# What a PqqD Family Protein Asks of an Antibody: Variant by Variant

The target is a PqqD family protein from an Acidobacteriota bacterium, and the starting binder is an antibody Fv.

Target sequence: MKRKRNFLAMTPLRARDWNVGEDGRVRVLVPRYGSHRFGRWLAARVDRGPIRVRLDQTGSLVWKACDGTRNVAQIAEQVAPDLQAGSDEIHDRMSTYFRELEVSRFIRWQ

Starting binder: VH: EVQLVESGGGLVQPGGSLRLSCAASGFPSNLLYVHWVRQAPGKGLEWVASILLFRGSTYYADSVKGRFTISADTSKNTAYLQMNSLRAEDTAVYYCARRELFVPKYYWGQGTLVTVSS VL: DIQMTQSPSSLSASVGDRVTITCRASQSIGNRLAWYQQKPGKAPKLLIYSASRLQSGVPSRFSGSRSGTDFTLTISSLQPEDFATYYCQQNDLYLTTFGQGTKVEIK

Every structure and every effect described here is computed by a structural model, not measured; treat them all as likely but unverified.

## 1. H:Y33W

The binder is altered by H:Y33W, and its predicted grip on the target is thereby kept about as it was. Residues are numbered sequentially along each chain; H: and L: mark the binder's heavy and light chains, and residues without a prefix belong to the target. H:Y33 sits in CDR-H1, where it hydrogen-bonds to E100 on a target helix and rests against it. The larger tryptophan makes only faint contact with E100 and V103. Nearby, H:L32 now reaches E100 and F106, and H:L52 takes over the contact with V103 that H:R55 gives up. These gains may offset the lost hydrogen bond. The change is not adopted, so the starting design remains the parent.

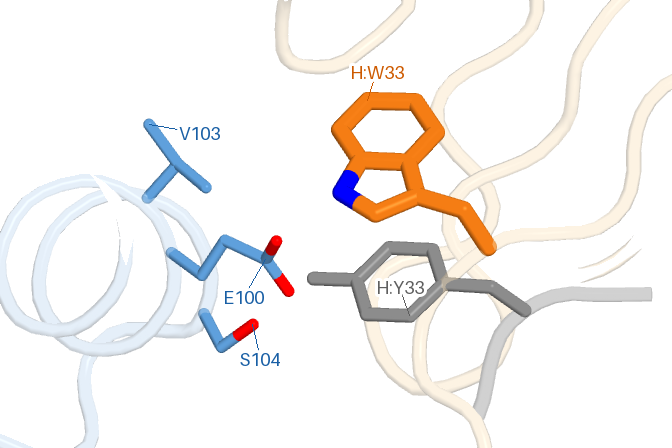
Close-up of H:Y33W with target residues E100, V103 and S104; the old side chain is gray, the new one orange and the target's residues blue. In every panel, a dashed line is a polar contact in that particular model; only those that persist from model to model count as bonds in the text.

## 2. L:L93V

The L:L93V mutation is predicted to spare affinity for the target, leaving it about the same. L:L93 is a CDR-L3 residue that lies against T96 and E100, both on a target helix. Valine is a slightly shorter hydrophobic side chain. It keeps its contact with E100 and swaps T96 for R99, one turn of helix further along. Since one greasy side chain replaces another and the contact area stays similar in kind, a neutral result is unsurprising. The parent keeps its leucine.

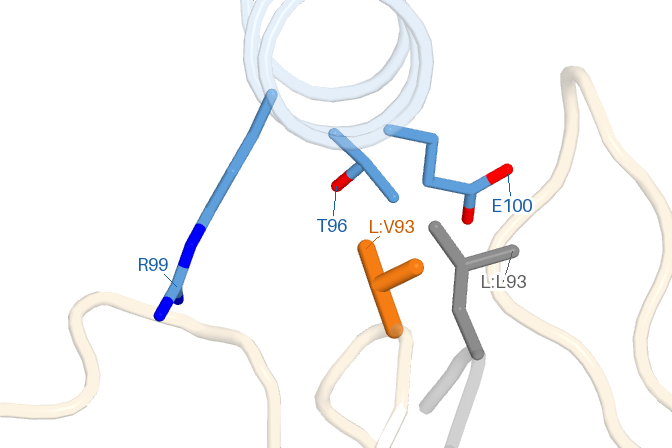
Close-up of L:L93V with target residues T96, R99 and E100.

## 3. H:F54I

With H:F54I introduced, the binder's predicted affinity for the target holds roughly steady. H:F54, in CDR-H2, leans on V30, I51 and V53, a hydrophobic patch on the target's strands. Isoleucine leaves that patch and settles against F106, in a loop near the end of the target chain. The aromatic ring is gone, but a sizeable hydrophobic side chain still meets a hydrophobic partner, which probably explains why little is lost. The change is not carried forward.

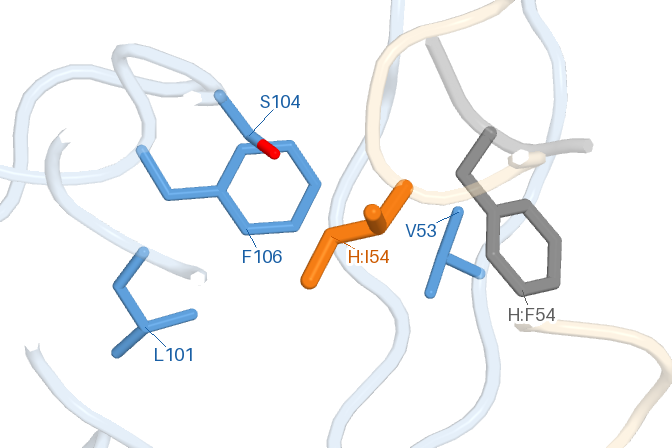
Close-up of H:F54I with target residues V53, L101, S104 and F106, the old binder laid onto the new pose.

## 4. H:F102Y

Given H:F102Y, the model would expect binding that is greatly diminished. H:F102 sits in CDR-H3 and is buried among T58, V62, L83, R93, M94 and Y97, the broadest set of contacts made by any binder residue in the parent. Tyrosine differs from phenylalanine by a single hydroxyl group, yet with it the model no longer settles on a reliable placement, so no new contacts can be read with any trust. A likely reason is that the added polar group is poorly suited to a largely hydrophobic pocket. The parent keeps phenylalanine.

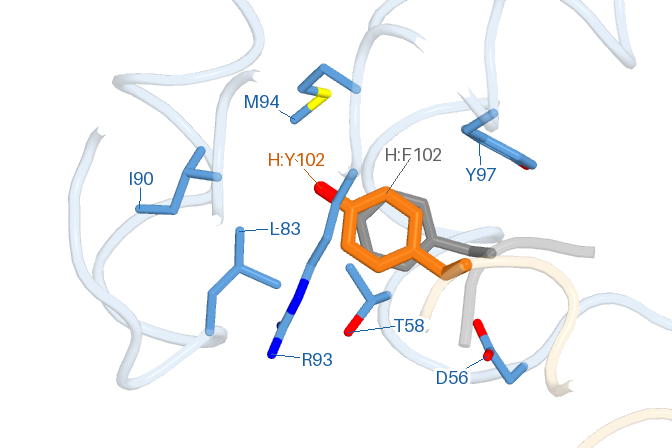
Close-up of H:F102Y with target residues D56, T58, L83, I90, R93, M94 and Y97.

## 5. H:R55V

Incorporating H:R55V is predicted not to alter affinity appreciably. H:R55 is in CDR-H2, next to H:F54, and its long side chain lies along V103 on the target. Valine is shorter and uncharged. It touches S104 and R105 instead, while the neighboring H:L52 picks up V103. The arginine forms no salt bridge or hydrogen bond with the target here, so removing its charge plausibly costs little. The variant is set aside and the parent is unchanged.

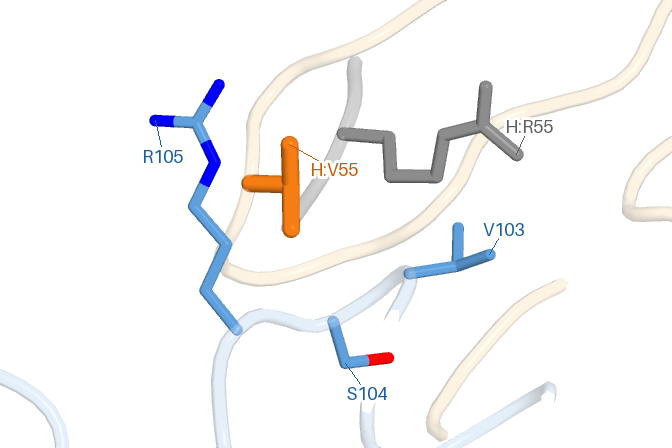
Close-up of H:R55V with target residues V103, S104 and R105.

## 6. H:P104I

The binder is altered by H:P104I, and its predicted grip on the target is thereby tightened. H:P104 lies late in CDR-H3 and makes only slight contact with R93. Isoleucine brings a larger, more flexible hydrophobic side chain, which now rests against T96 on the same target helix. Elsewhere, H:L31 meets F106 and H:F54 reaches S104, while H:E100 is no longer crowded against the like-charged D56. On the other side of the ledger, H:R55 loses V103 and comes near R16, another positive charge. The new contact with T96 may contribute, but the wider rearrangement makes it hard to assign the gain to that alone. H:P104I is carried forward into the parent.

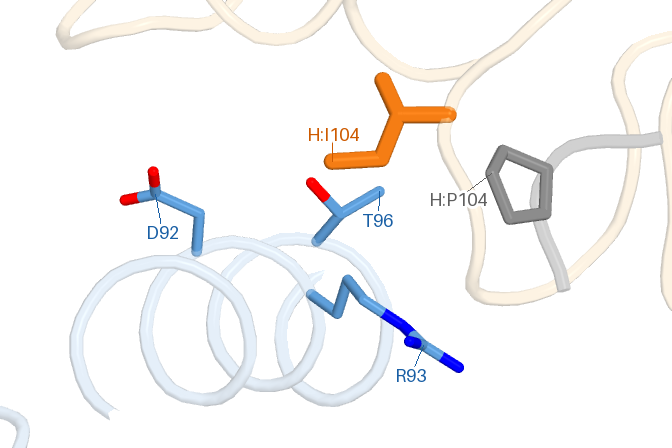
Close-up of H:P104I with target residues D92, R93 and T96.

## 7. H:F54A

The H:F54A mutation is predicted to compromise affinity for the target. In the current parent, H:F54 spans V30, I51, V53, S104 and F106. Alanine, with only a methyl group, keeps S104 and F106 but loses all three strand residues. H:P28 gains contacts with R25 and D56, and H:R55 gains a hydrogen bond to the backbone of V103, yet these do not make up the difference. The loss of hydrophobic bulk is the likely cause. It also fits the earlier isoleucine variant, which kept more bulk and held steady, though in a different parent. Phenylalanine stays.

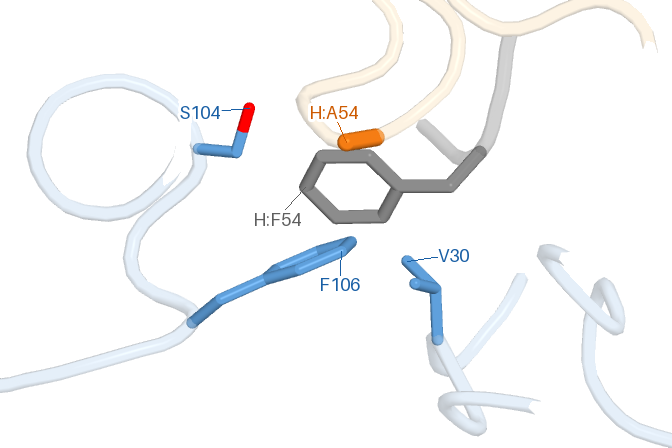
Close-up of H:F54A with target residues V30, S104 and F106, the old binder laid onto the new pose.

## 8. H:Y33G

With H:Y33G introduced, the binder's predicted affinity for the target falls. H:Y33 rests against E100 in this parent, without the hydrogen bond seen in the starting design. Glycine has no side chain to offer, and position 33 loses its steady contact with the target. The rest of the heavy chain shifts a little as well: the backbone of H:P28 gains hydrogen bonds to R25 and R54, while H:S29 loses its bond to the backbone of R54 and H:L31 leaves F106. Losing the tyrosine's contact probably matters, but those other changes may share the blame. The parent is unchanged.

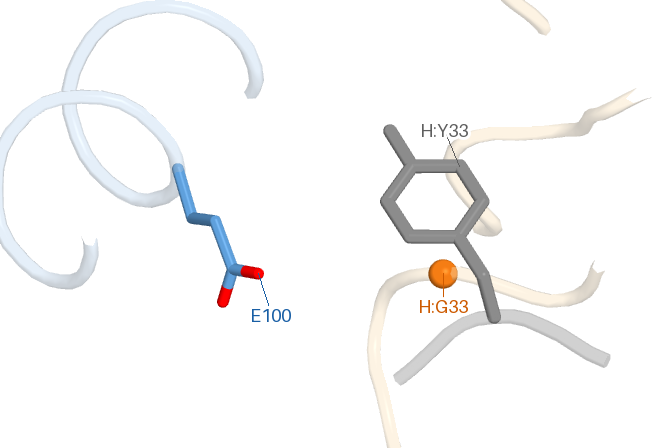
Close-up of H:Y33G with target residue E100.

## 9. H:F102G

Given H:F102G, the model would expect binding that is diminished. In the parent, H:F102 fills its pocket against T58, V62, R93 and Y97. Glycine empties it, leaving only a hydrogen bond from the binder's backbone to E100. Contacts also disappear in CDR-H1, where H:N30 leaves V53 and H:L31 leaves F106. The simplest inference is that the pocket needs a large hydrophobic side chain to fill it, and a single backbone hydrogen bond is a poor substitute. Phenylalanine is retained.

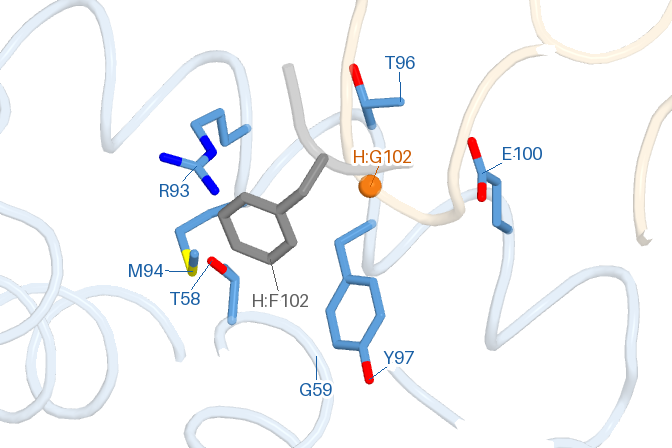
Close-up of H:F102G with target residues T58, G59, R93, M94, T96, Y97 and E100.

## 10. H:Y33E

Incorporating H:Y33E is predicted to reduce affinity sharply. The parent's tyrosine is uncharged and lies against E100. Glutamate puts a second negative charge near that residue, and the whole modelled pose moves. H:L32 and H:L53 find new hydrophobic contacts with V53 and I51, but H:L31 loses F106 and H:F54 loses V30. Repulsion between the two acids is a reasonable explanation for the large drop. The parent keeps its tyrosine.

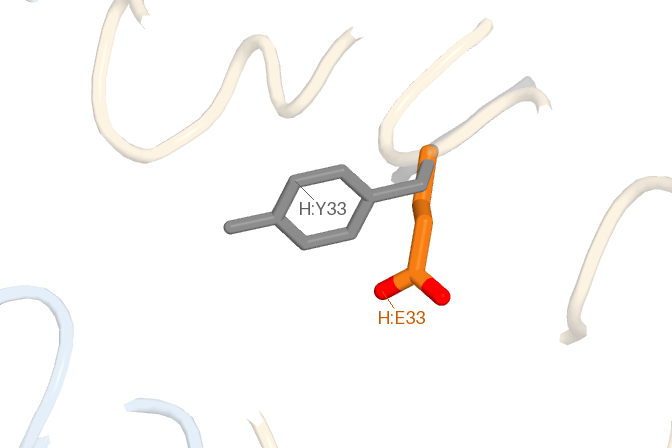
Close-up of H:Y33E, the old binder laid onto the new pose, with no target residue close enough to be drawn.

## 11. H:V103D

The binder is altered by H:V103D, and its predicted grip on the target is thereby tightened. H:V103 sits in CDR-H3, between H:F102 and the isoleucine adopted at H:104, and lies against R93. Aspartate turns that contact into a salt bridge, pairing a negative charge with R93's positive one. It also comes close to D56, which is less welcome. The pose moves, and H:E100 now forms a salt bridge with R25, while H:S29 and H:N30 lose hydrogen bonds to the target's backbone. The new charge pairing is a likely contributor, although the shift in pose prevents a clean accounting. H:V103D joins H:P104I in the parent.

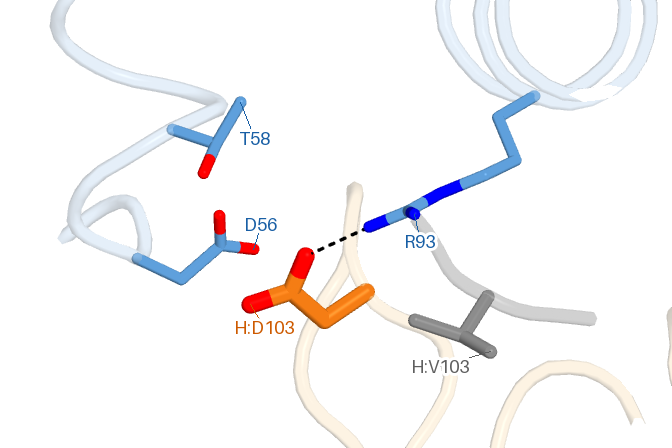
Close-up of H:V103D with target residues D56, T58 and R93.

## 12. L:N31Y

The L:N31Y mutation is predicted to boost affinity for the target. L:N31, in CDR-L1, only grazes E89 and D92 on a target helix. Tyrosine lies firmly against both, and the backbone at this position also hydrogen-bonds to D92. Nearby, L:R32 gains contact with T96. On the heavy chain, H:Y33 loses its hydrogen bond and close contact with E100, and H:R55 moves from V103 to R105. The larger aromatic side chain probably helps by covering more of the helix. L:N31Y is carried forward, so the parent now holds three changes.

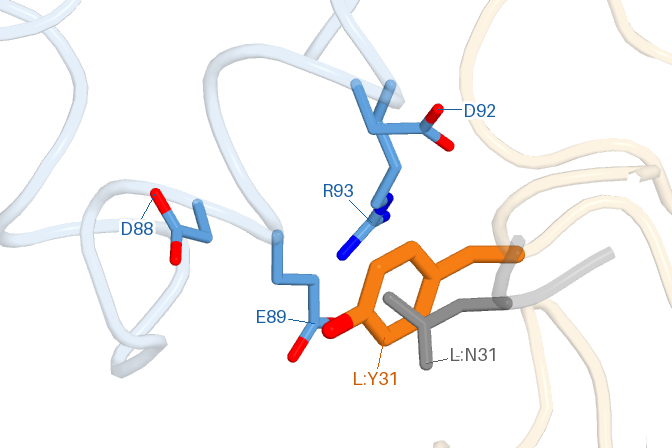
Close-up of L:N31Y with target residues D88, E89, D92 and R93.

## 13. H:L32F

With H:L32F introduced, the binder's predicted affinity for the target falls. H:L32 is a CDR-H1 residue that touches V53 and F106. Phenylalanine is also hydrophobic, but it is bulkier, and it keeps only V53. Several contacts appear elsewhere: H:Y33 regains its hydrogen bond to E100, H:R55 forms a salt bridge with E100, and H:L101 touches E100 too. H:T74, in the framework, loses I51. With so much gained on paper, the contacts do not really explain the decline; the extra bulk may simply fit less well. Leucine stays.

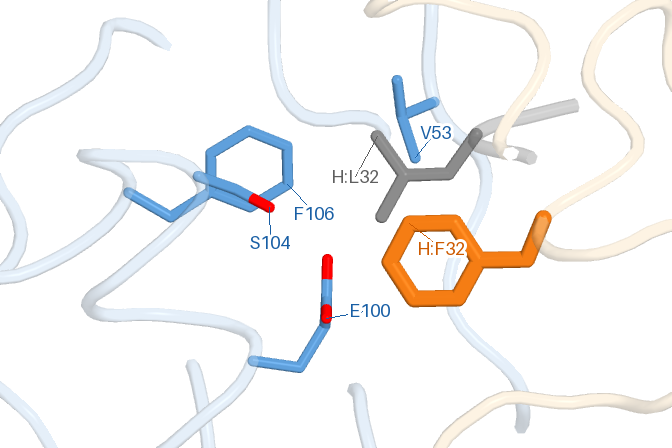
Close-up of H:L32F with target residues V53, E100, S104 and F106.

## 14. H:Y33S

Given H:Y33S, the model would expect binding that is essentially unaltered. In this parent, H:Y33 has only weak contact with E100 and V103. Serine, small and polar, has no steady contact at all. H:N30 gains I51 and a backbone-to-backbone hydrogen bond with R52, while H:L101 loses its backbone hydrogen bond to D56. Because the tyrosine was contributing little here, removing it plausibly costs little. That differs from the glycine variant, which was tried when the tyrosine still lay against E100. The parent is kept as it is.

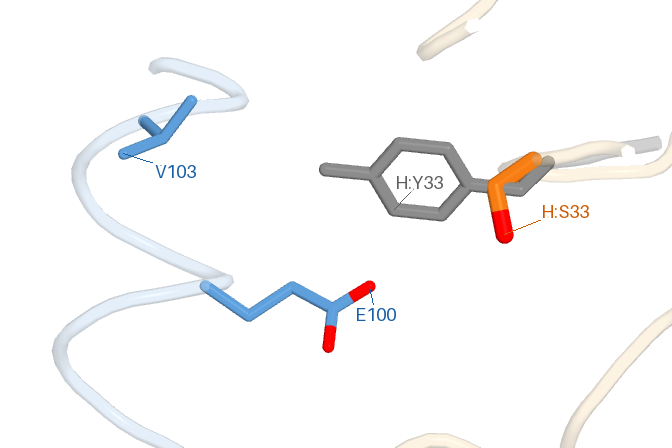
Close-up of H:Y33S with target residues E100 and V103.

## 15. H:P28Q

Incorporating H:P28Q is predicted to reduce affinity greatly. H:P28, at the start of CDR-H1, makes only light contact with R27 and R54. Glutamine appears to do far more: it touches R25 and D56, its backbone hydrogen-bonds to R54, and its side chain hydrogen-bonds to the backbone of Q57. H:Y33 also returns to E100. The listed contacts therefore do not explain the drop, and they warn against judging a design by the number of its interactions. The parent keeps proline.

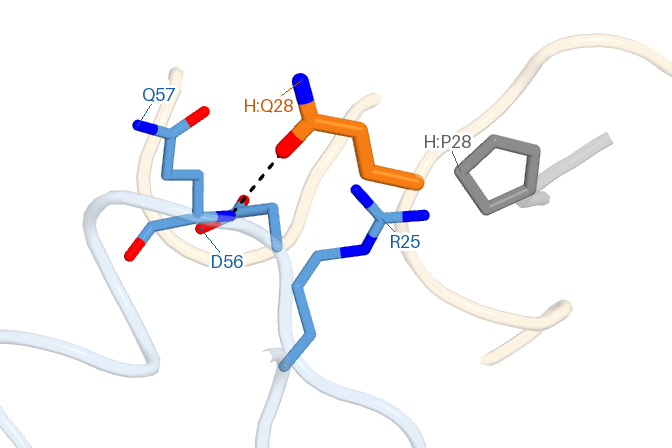
Close-up of H:P28Q with target residues R25, D56 and Q57, the old binder laid onto the new pose.

## 16. L:D92S

The binder is altered by L:D92S, and its predicted grip on the target is thereby kept about as it was. L:D92, in CDR-L3, forms a salt bridge with R99. Serine carries no charge and makes no steady contact with the target, so the bridge is lost outright. H:N30 gains contacts with I51 and R52, and H:R55 trades R105 for V103, which may compensate. The prediction suggests that this particular salt bridge is dispensable. Even so, the variant offers no advance, and aspartate remains in the parent.

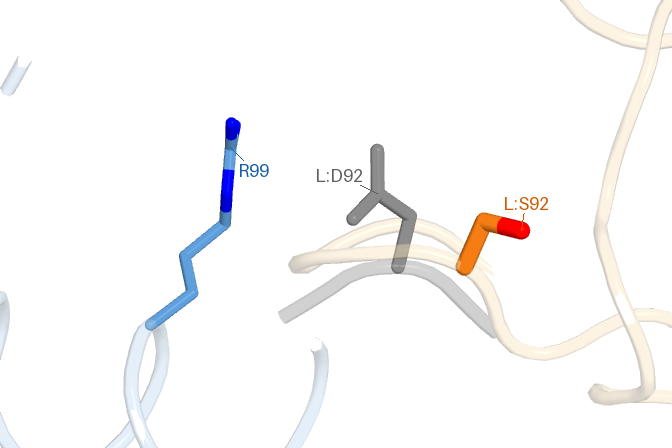
Close-up of L:D92S with target residue R99.

## 17. H:F102Q

The H:F102Q mutation is predicted to compromise affinity for the target severely. In the current parent, H:F102 touches T58, G59, V62, L83, R93, M94 and Y97, and its backbone hydrogen-bonds to D56. Glutamine retains only G59 and Y97 from that set, adds contact with D56, and loses the backbone bond. H:I104 gains T96, but H:L32 and H:E100 lose contacts of their own. A polar side chain is likely a poor match for the hydrophobic part of this pocket, in line with the tyrosine result. Phenylalanine stays.

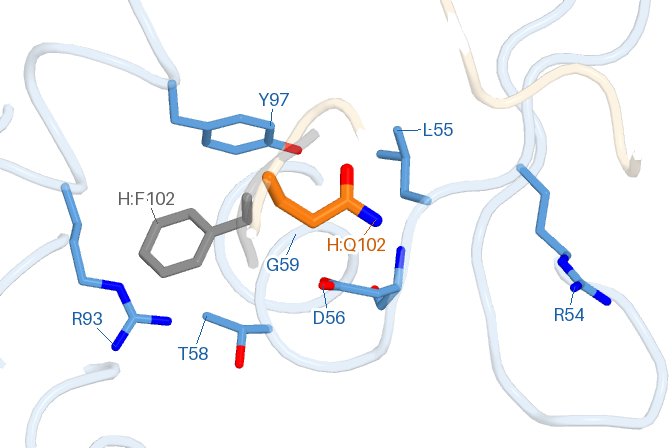
Close-up of H:F102Q with target residues R54, L55, D56, T58, G59, R93 and Y97.

## 18. L:Y31F

With L:Y31F introduced, the binder's predicted affinity for the target holds about steady. This variant strips the hydroxyl from the tyrosine adopted earlier in CDR-L1. Phenylalanine keeps the contacts with E89 and D92 and the backbone hydrogen bond to D92. On the heavy chain, H:Y33 regains a hydrogen bond to E100, while H:F54 loses F106. The inference is that the aromatic ring matters more here than the hydroxyl. The change is not adopted, and the parent keeps tyrosine.

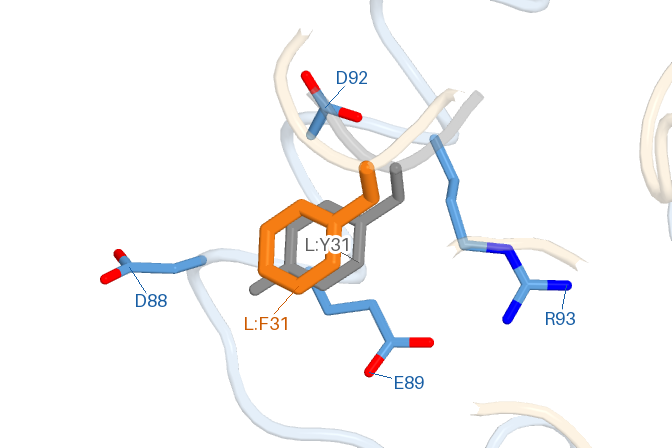
Close-up of L:Y31F with target residues D88, E89, D92 and R93.

## The final design

The best design overall is the parent that emerges from these variants: the starting binder with H:P104I, H:V103D and L:N31Y. Its predicted affinity is far better than the starting design's, and the model is confident in its interface.

Final binder: VH: EVQLVESGGGLVQPGGSLRLSCAASGFPSNLLYVHWVRQAPGKGLEWVASILLFRGSTYYADSVKGRFTISADTSKNTAYLQMNSLRAEDTAVYYCARRELFDIKYYWGQGTLVTVSS VL: DIQMTQSPSSLSASVGDRVTITCRASQSIGYRLAWYQQKPGKAPKLLIYSASRLQSGVPSRFSGSRSGTDFTLTISSLQPEDFATYYCQQNDLYLTTFGQGTKVEIK

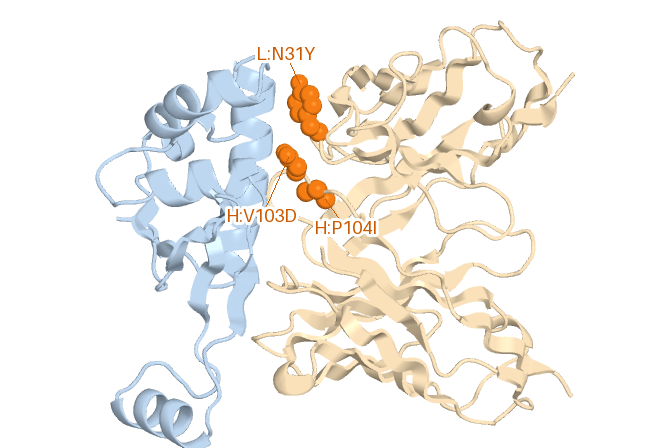
The whole final complex, with the target in pale blue, the binder in pale orange and the side chains that differ from the start as orange spheres.

## What this target wants from a binder

The predictions favor a heavy chain anchored by phenylalanine at H:102. Its pocket, lined by T58, V62, L83, M94 and Y97, calls for a large, purely hydrophobic side chain; tyrosine, glycine and glutamine are all predicted to weaken binding there.

Beside it, the predictions favor aspartate at H:103, where it can pair with R93, and isoleucine at H:104, where it can meet T96. Both came with wider shifts, so the reasons are less certain than the outcomes. On the light chain, an aromatic residue at L:31 suits the helix around E89 and D92, with or without a hydroxyl.

H:54 needs hydrophobic bulk: isoleucine is tolerated, alanine is not. At H:32, leucine is preferred to phenylalanine, and at H:28, proline to glutamine, though the contacts explain neither well. H:33 is more forgiving: tryptophan and serine are neutral in their respective parents, but glycine costs affinity, and glutamate, set near E100, costs much more. H:R55, L:L93 and L:D92 each tolerate the one replacement tried.

What to avoid, then, is polarity in the H:102 pocket, a negative charge facing E100, and the loss of bulk at H:54. Contact lists deserve caution too, since a variant can gain interactions and still be predicted to bind worse.